Researcher: The target is a putative pterin-4-alpha-carbinolamine dehydratase from Neptunomonas: MSLEQKTCEACRADAPRVEGDALLHYLEQVSQWTLIDESTEAKISRVYTFADFATAWSFVDKVAALAEAEDHHPKLILEWGKVEVCWWTHKITGLHQNDFICAAKTDRIFAQSTDTES

The starting nanobody, numbered sequentially like the target, is: QVQLVESGGGSVQAGGSLRLSCAASGVTISTYSMGWFRQAPGKQREFVAAILSKSRGIYYADSVKGRFTITRDNAKNTMYLQMDSLKPEDTAVYYCNAYESIDDYTGESYWGQGTQVTVSS

Here is the predicted structure of the unmutated complex.
């Protein structure tokens, strides 16, 4: 089952962070995402580009709907023609499997918006 | 039969440079995601840098960005870590890792034995 097909699960405060070779395992599946702040609070981030503000805003709405459905919420930065999406898990001060699940689903939302395109 | 052998470690003063090598045998590294990890005494092993298979990306820990460079030489079946502007905080045993996904849940992971890097002030 690919990441985009999985559902986020409740994260306990003592859940282990995604570290070591597990990090390589998940990064391979979301390879367009960058890793940031990993010495303090590790996050993954991707910048998506769009034709205008309205199209970027539509994408943000879909990612927000994903966040509500998964009960796991990202940082979103919306600019003209550009959205930055950042996933991490506050409860464990770092990365959880859920962050990679949501990143893969975010990529899917973007791919579907460009395929059906207008 | 897979073996990863790190080399290039040693002692250097702060501000100096070292180049680590991870020579692989029993695998063709071009099909693997490769990583560097380090462990200082009394601390947990931490991520340093990775270069993913199929040109899927290069990653660095925040503490080493702009100072370290990971590269891969497929002809020599060797991964490198160029470490510049070294700091005492970089003192650790450095391990290389080769990772290959089998499916969405599982993969094969191989580790080297480590090479010591010591940075004195």
């Amino acid at each position: 089952m690919s990441l985009e097909q999985k559902t986020c699960e409740a994260c306990r405060a003592d859940a282990p962070r995604v570290e070591g070779d597990a990090l390589l395992h998940y990064l391979e599946q979301v390879s367009q995402w960058t890793l940031i702040d990993e010495s303090t609070e590790a996050k993954i981030s991707r910048v998506y580009t769009f034709a205008d503000f309205a199209t970027a805003w539509s994408f943000v709405d879909k990612v927000a709907a994903l966040a509500e459905a998964e009960d796991h919420h990202p940082k979103l930065i919306l600019e003209w023609g550009k959205v930055e999406v950042c996933w991490w898990t506050h409860k464990i001060t770092g990365l959880h499997q859920n962050d990679f699940i949501c990143a893969a689903k975010t990529d899917r939302i973007f791919a579907q918006s460009t395929d059906t395109e207008s | 039969q897979v073996q990863l052998v790190e080399s290039g470690g040693g002692s250097v003063q702060a501000g100096g440079s070292l180049r680590l090598s991870c020579a692989a045998s029993g695998v063709t590294i071009s099909t693997y995601s490769m990583g560097w990890f380090r462990q200082a005494p009394g601390k947990q092993r931490e991520f340093v840098a990775a270069i993913l298979s199929k040109s899927r990306g290069i990653y660095y820990a925040d503490s080493v960005k702009g100072r370290f460079t990971i590269t891969r030489d497929n002809a020599k079946n060797t991964m490198y870590l160029q470490m510049d502007s070294l700091k005492p905080e970089d003192t650790a045993v450095y391990y290389c890792n080769a990772y290959e996904s089998i499916d969405d849940y599982t993969g094969e992971s191989y580790w080297g034995q480590g090479t010591q890097v010591t940075v004195s002030s």

Modeller: None of these binders has been made or assayed, so all structures and outcomes are predictions.

Researcher: In the binder's CDR3, Tyr99 rests against target Leu24, His25 and Glu28 and hydrogen-bonds to His25. What does Y99R do?

Modeller: It comes out behind the starting design in the prediction. The binder sits differently, with Arg99 forming a salt bridge to target Asp21 and still touching Leu24 and Glu28. The charge pair apparently cannot make up for losing His25.

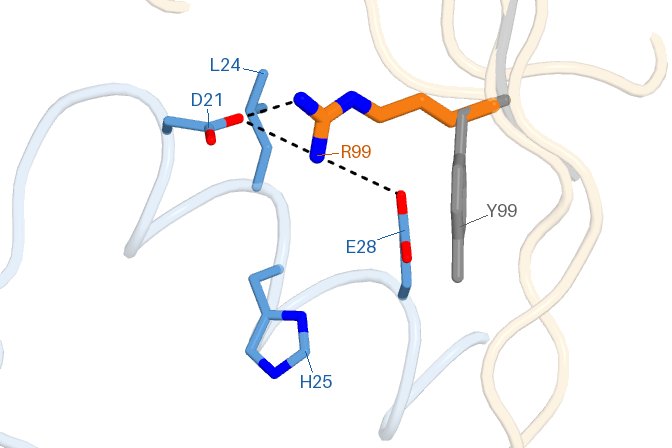
Y99R is shown near target Asp21, Leu24, His25 and Glu28, with the old side chain gray, the new one orange and target residues blue. Here and below, any dashes link polar atoms that lie close in one sampled model; the text follows the consensus of the predictions, so the two can differ.

Researcher: CDR2's Tyr59 touches target Leu27 and hydrogen-bonds to the backbone of Ser31 and Trp33. How does Y59L fare?

Modeller: That design falls far behind, with no reliable binding arrangement predicted. Leucine is hydrophobic, but may lack the ring's reach and flat face.

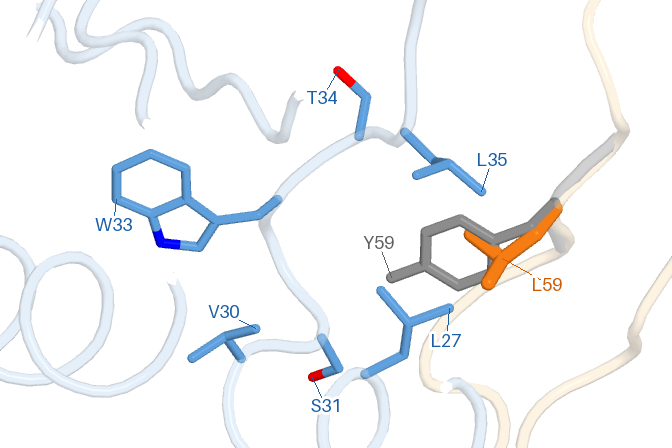
Y59L is overlaid on the earlier pose near target Leu27, Ser31 and Trp33.

Researcher: Binder Ser33, in CDR1, touches and hydrogen-bonds to target Glu28. What about S33K?

Modeller: The prediction puts it far behind and cannot place the binder with confidence. Lysine complements glutamate's charge, but is probably too long for this spot.

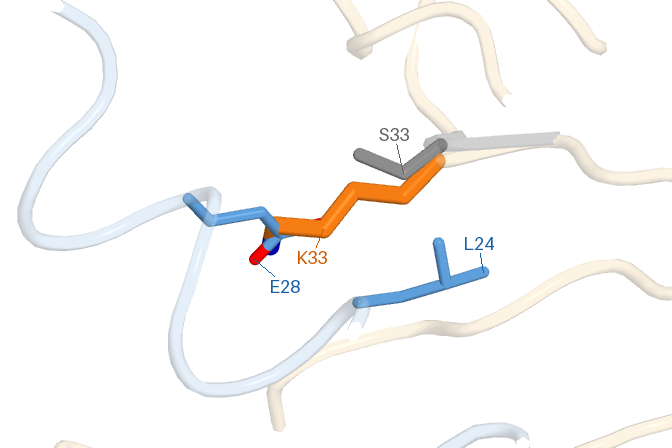
S33K is overlaid on the earlier pose beside target Leu24 and Glu28.

Researcher: Gly35 in CDR1 just grazes target Leu24. What happens with G35T?

Modeller: It lands far behind, and its placement is uncertain. A branched side chain may crowd the target helix where glycine lets it approach.

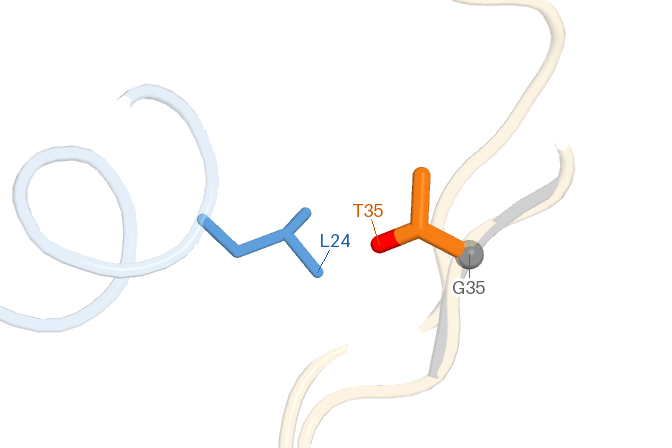
G35T is overlaid on the earlier pose beside target Leu24.

Researcher: CDR2's Ser53 hardly reaches target Glu28. Does S53H change anything?

Modeller: It comes out about level and is not kept. His53 leans against Glu28 while binder Arg56 stops doing so, possibly an even trade.

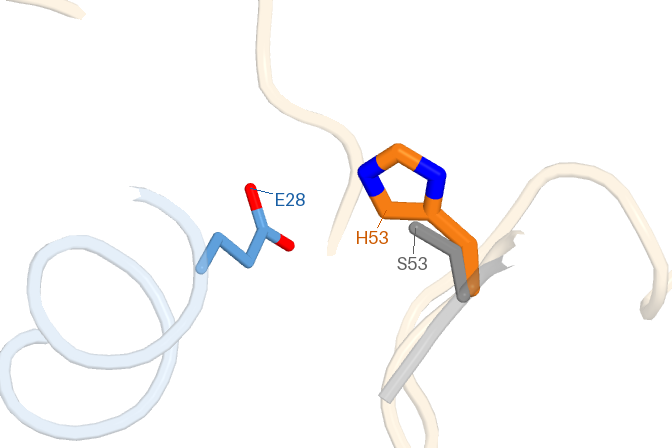
S53H is shown beside target Glu28.

Researcher: Back at binder Ser33, with its hydrogen bond to target Glu28, how does S33Y do?

Modeller: Far behind in the prediction, without a dependable pose. As with lysine, the likely problem is bulk where a small hydroxyl group fits.

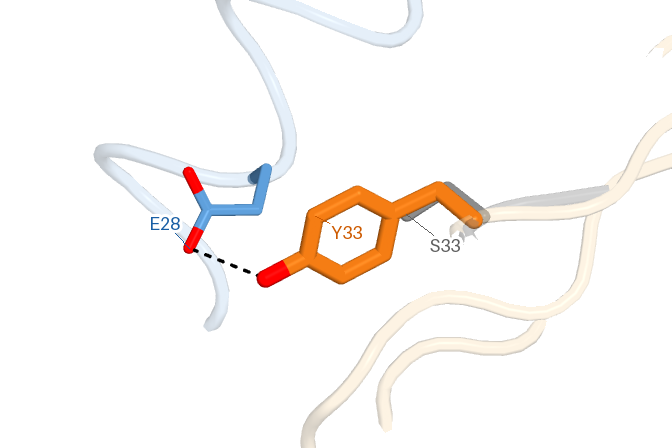
S33Y is shown next to target Glu28.

Researcher: Y59F removes the binder hydroxyl that bonds to the backbone of target Ser31 and Trp33. Where does that land?

Modeller: Roughly even with the current lead, so tyrosine stays. Phe59 touches target Leu27 and Ser31, and binder Asp62 gains a backbone hydrogen bond to target Asp37. Set beside the leucine result, this suggests that the ring matters more than its hydroxyl.

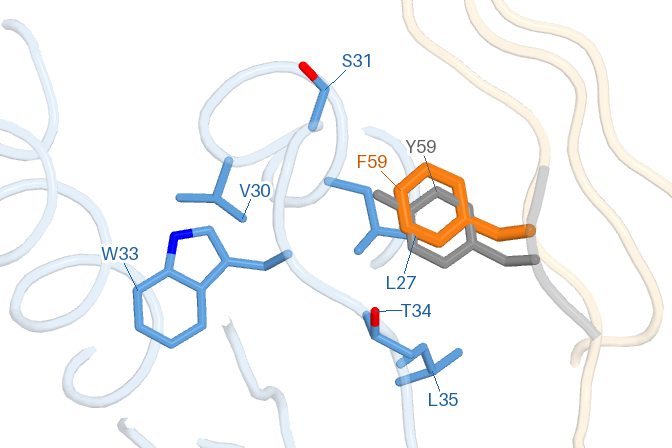
Y59F is shown with target Leu27, Ser31 and Trp33.

Researcher: CDR3's Asp104 touches target Met1, bonds to the backbone of Met1 and Ser2, and uses its own backbone to bond to His25. What about D104R?

Modeller: The swap drops far behind, and no trustworthy pose emerges. A long, positive side chain probably suits the target's amino terminus less than a short hydrogen-bond acceptor does.

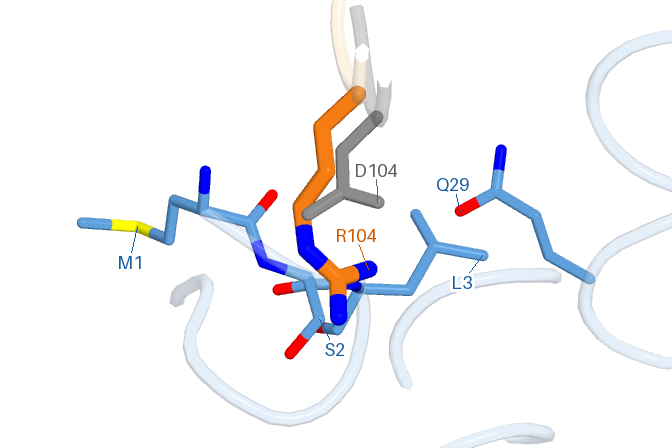
D104R is overlaid on the earlier pose near target Met1, Ser2, Leu3 and Gln29.

Researcher: And Y59W, at the binder tyrosine that meets target Leu27, Ser31 and Trp33?

Modeller: It comes out behind. Trp59 contacts target Leu27 and Leu35, but binder Arg56 loses its hold on target Glu28, and binder Lys65 its bond to Leu35's backbone. The larger ring may displace its neighbours, making a single ring the better fit.

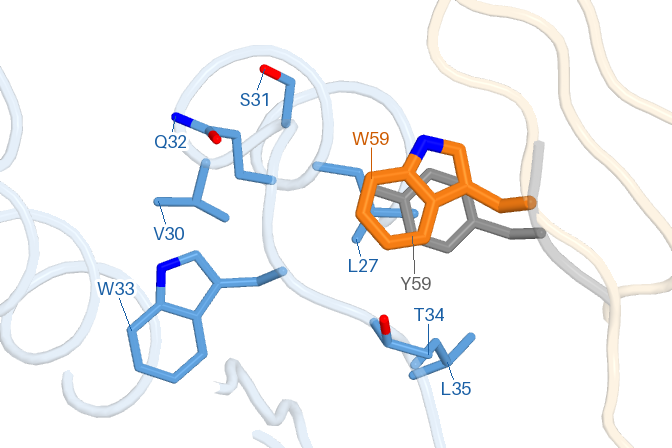
Y59W is shown among target Leu27, Ser31, Trp33 and Leu35.

Researcher: Asp103 in CDR3 only brushes target His25. How does D103E compare?

Modeller: It comes out ahead in the prediction and becomes the current lead. Glu103 lies against target Met1 and hydrogen-bonds to its backbone, probably thanks to the extra methylene's reach. Binder Phe37 and Leu52 now touch target Leu24, which binder Tyr99 leaves. At target Glu28, binder Ser53 gains a backbone bond while Arg56 lets go.

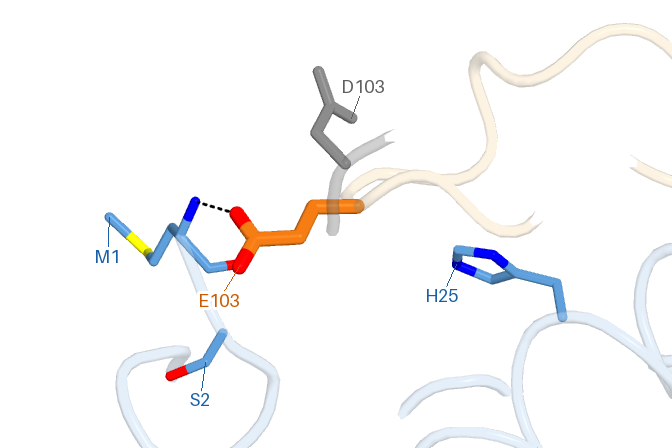
D103E is shown with target Met1, Ser2 and His25.

Researcher: Its CDR3 neighbour Ile102 bonds through its backbone to target His25. What does I102L do?

Modeller: The prediction is essentially unchanged, and the swap is not adopted. Leu102 makes the same bond, which needs no particular side chain.

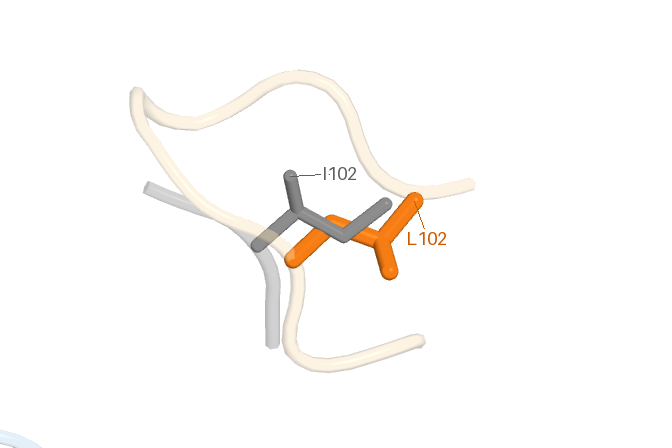
I102L is shown with no target residue near enough to draw.

Researcher: Binder Ser53 now hydrogen-bonds to target Glu28 through both backbone and side chain. What about S53T?

Modeller: This design moves ahead, so the current lead carries D103E+S53T. Thr53 keeps only the backbone bond. Binder Tyr59 loses its bond to target Trp33, while binder Asp62 loses contact with target Glu38 and a close like-charge approach to Asp37. Less repulsion might help, but the contacts do not clearly explain the gain.

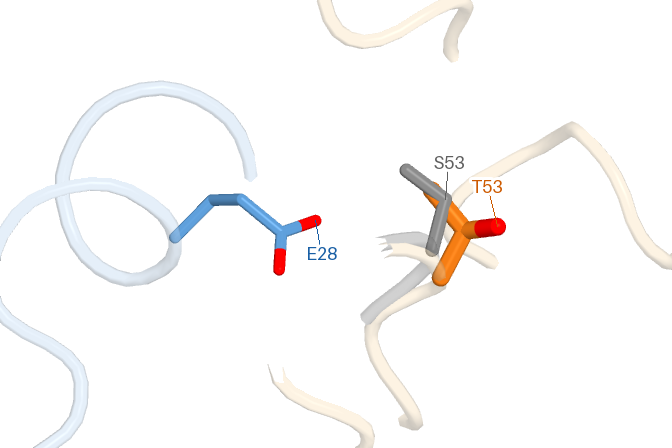
S53T is shown beside target Glu28.

Researcher: Binder Glu103 currently touches target Met1 and bonds to Ser2's backbone. How does E103Q fare?

Modeller: It slips behind in the prediction. Gln103 only skims target Met1, Ser2 and His25. Since aspartate also does less well, both length and negative charge seem to count near the amino terminus.

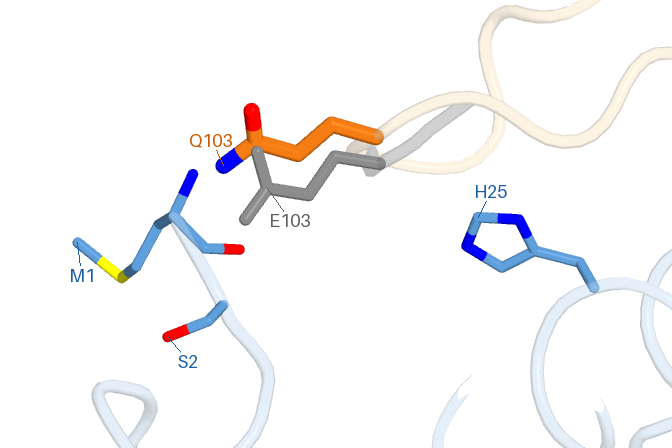
E103Q is shown with target Met1, Ser2 and His25.

Researcher: CDR3's Ser109 hydrogen-bonds to target Asp21. What follows from S109G?

Modeller: The design ends up far behind. Gly109 bonds to Asp21 through its backbone, but binder Tyr99 loses its bond to target His25, and binder Tyr105 its bond to target Ala22's backbone. Removing the hydroxyl and adding flexibility may loosen the loop.

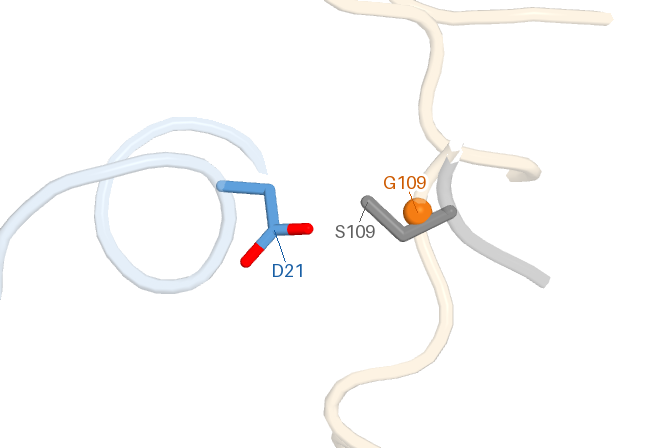
S109G is shown beside target Asp21.

Researcher: Lys54 in CDR2 lies against target Glu28 and bonds to it through the binder backbone. And K54E?

Modeller: It comes out behind. Glu54 has no lasting target contact, binder Ser55 loses its bonds to Glu28, and binder Leu52 leaves target Leu24, although binder Thr53 and Arg56 gain bonds to Glu28. Repulsion between the glutamates plausibly shifts the loop.

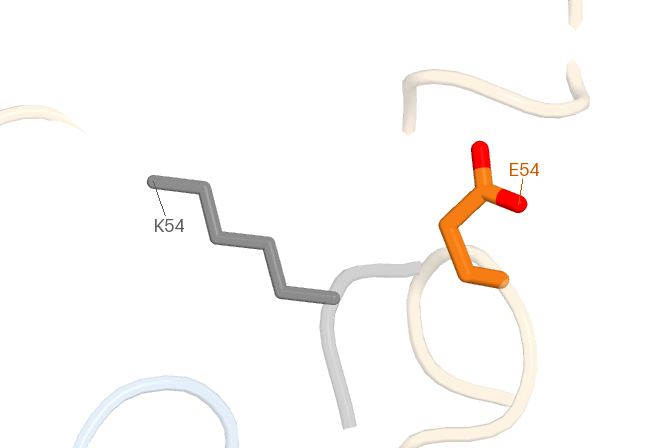
K54E is shown with the old binder overlaid on the new pose and no target residue near enough to draw.

Researcher: Binder Tyr99 now touches target Asp21, Leu24 and His25, still hydrogen-bonding to His25. What does Y99F give?

Modeller: A design far behind the current lead, with no convincing predicted pose. Only the hydroxyl is removed, which points to the His25 bond that arginine also fails to make.

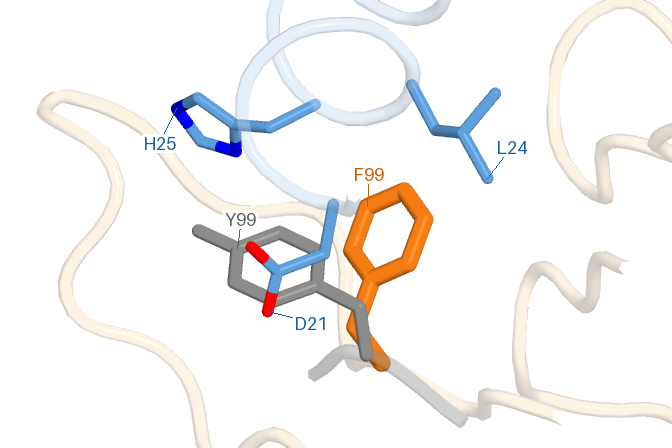
Y99F is shown with target Asp21, Leu24 and His25.

Researcher: What about S109A, at the binder serine that bonds to target Asp21?

Modeller: The prediction places it far behind. Ala109 touches Asp21 without a hydrogen bond, and binder Asp62 trades packing against target Asp37 for a like-charge approach. Together with glycine, this suggests that the carboxylate needs serine's hydroxyl.

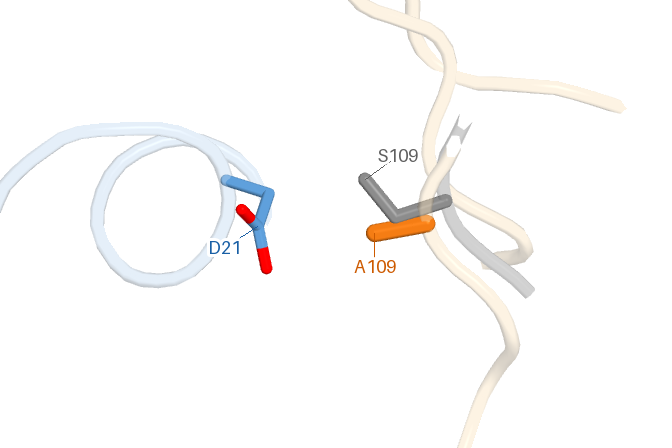
S109A is shown next to target Asp21.

Researcher: Binder Gly35 has just that faint contact with target Leu24. How does G35Y do?

Modeller: It trails far behind, and the pose is unresolved. As with threonine, there is probably no room for the side chain.

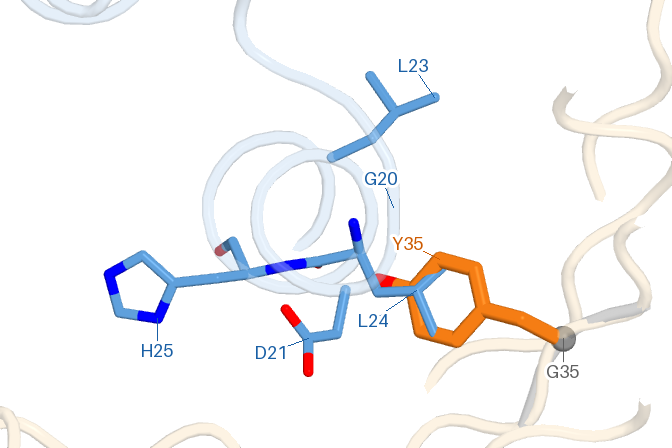
G35Y is overlaid on the earlier pose near target Gly20, Asp21, Leu23, Leu24 and His25.

Researcher: Binder Ile102 still has its backbone bond to target His25. What does I102L do with Thr53 present?

Modeller: Here it comes out ahead in the prediction and is kept. Leu102 only grazes target His25 and Gln29, while binder Glu103 gains a backbone bond to Gln29. The benefit may come from how the loop settles. The same swap is neutral before S53T, so its effect appears to depend on context.

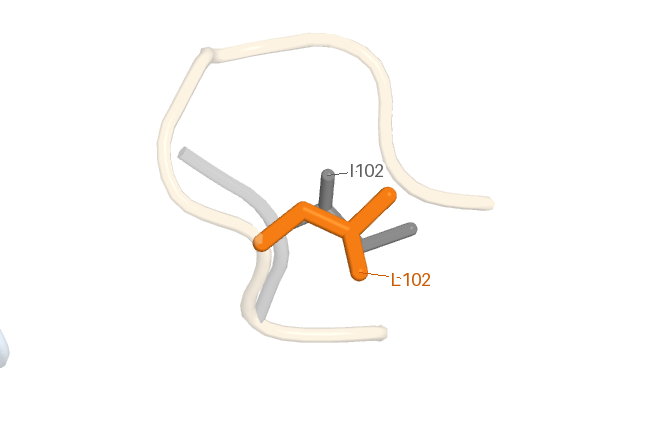
I102L is shown in the Thr53 design, with no target residue close enough to draw.

Researcher: Which design is best overall?

Modeller: S53T+I102L+D103E, which has a confidently predicted interface and comes out far ahead of the start: QVQLVESGGGSVQAGGSLRLSCAASGVTISTYSMGWFRQAPGKQREFVAAILTKSRGIYYADSVKGRFTITRDNAKNTMYLQMDSLKPEDTAVYYCNAYESLEDYTGESYWGQGTQVTVSS

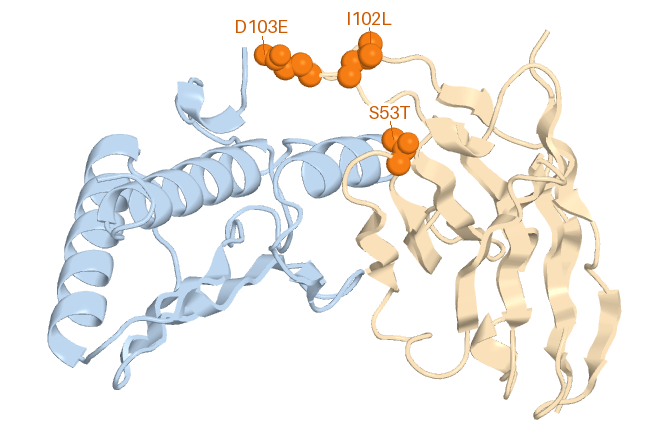
The final complex has the target in pale blue and the binder in pale orange, with the S53T+I102L+D103E side chains as orange spheres.

Researcher: What does this target want from a binder?

Modeller: The predictions favor hydrogen bonds along its helix, with binder Ser109 meeting target Asp21, Tyr99 meeting His25, and small Ser33 and the CDR2 backbone meeting Glu28. They also favor a single aromatic ring at binder position 59 against target Leu27, and glutamate at 103 reaching the target's amino terminus, alongside binder Thr53 and Leu102. Binder Phe37, Phe47 and Leu52 cover target leucines, though no swap probes them.

In the binder, the predictions argue against bulk at 33 and 35, leucine or tryptophan at 59, reversing the charge at 54 or 104, neutralizing 103, and removing the hydroxyl at 99 or 109.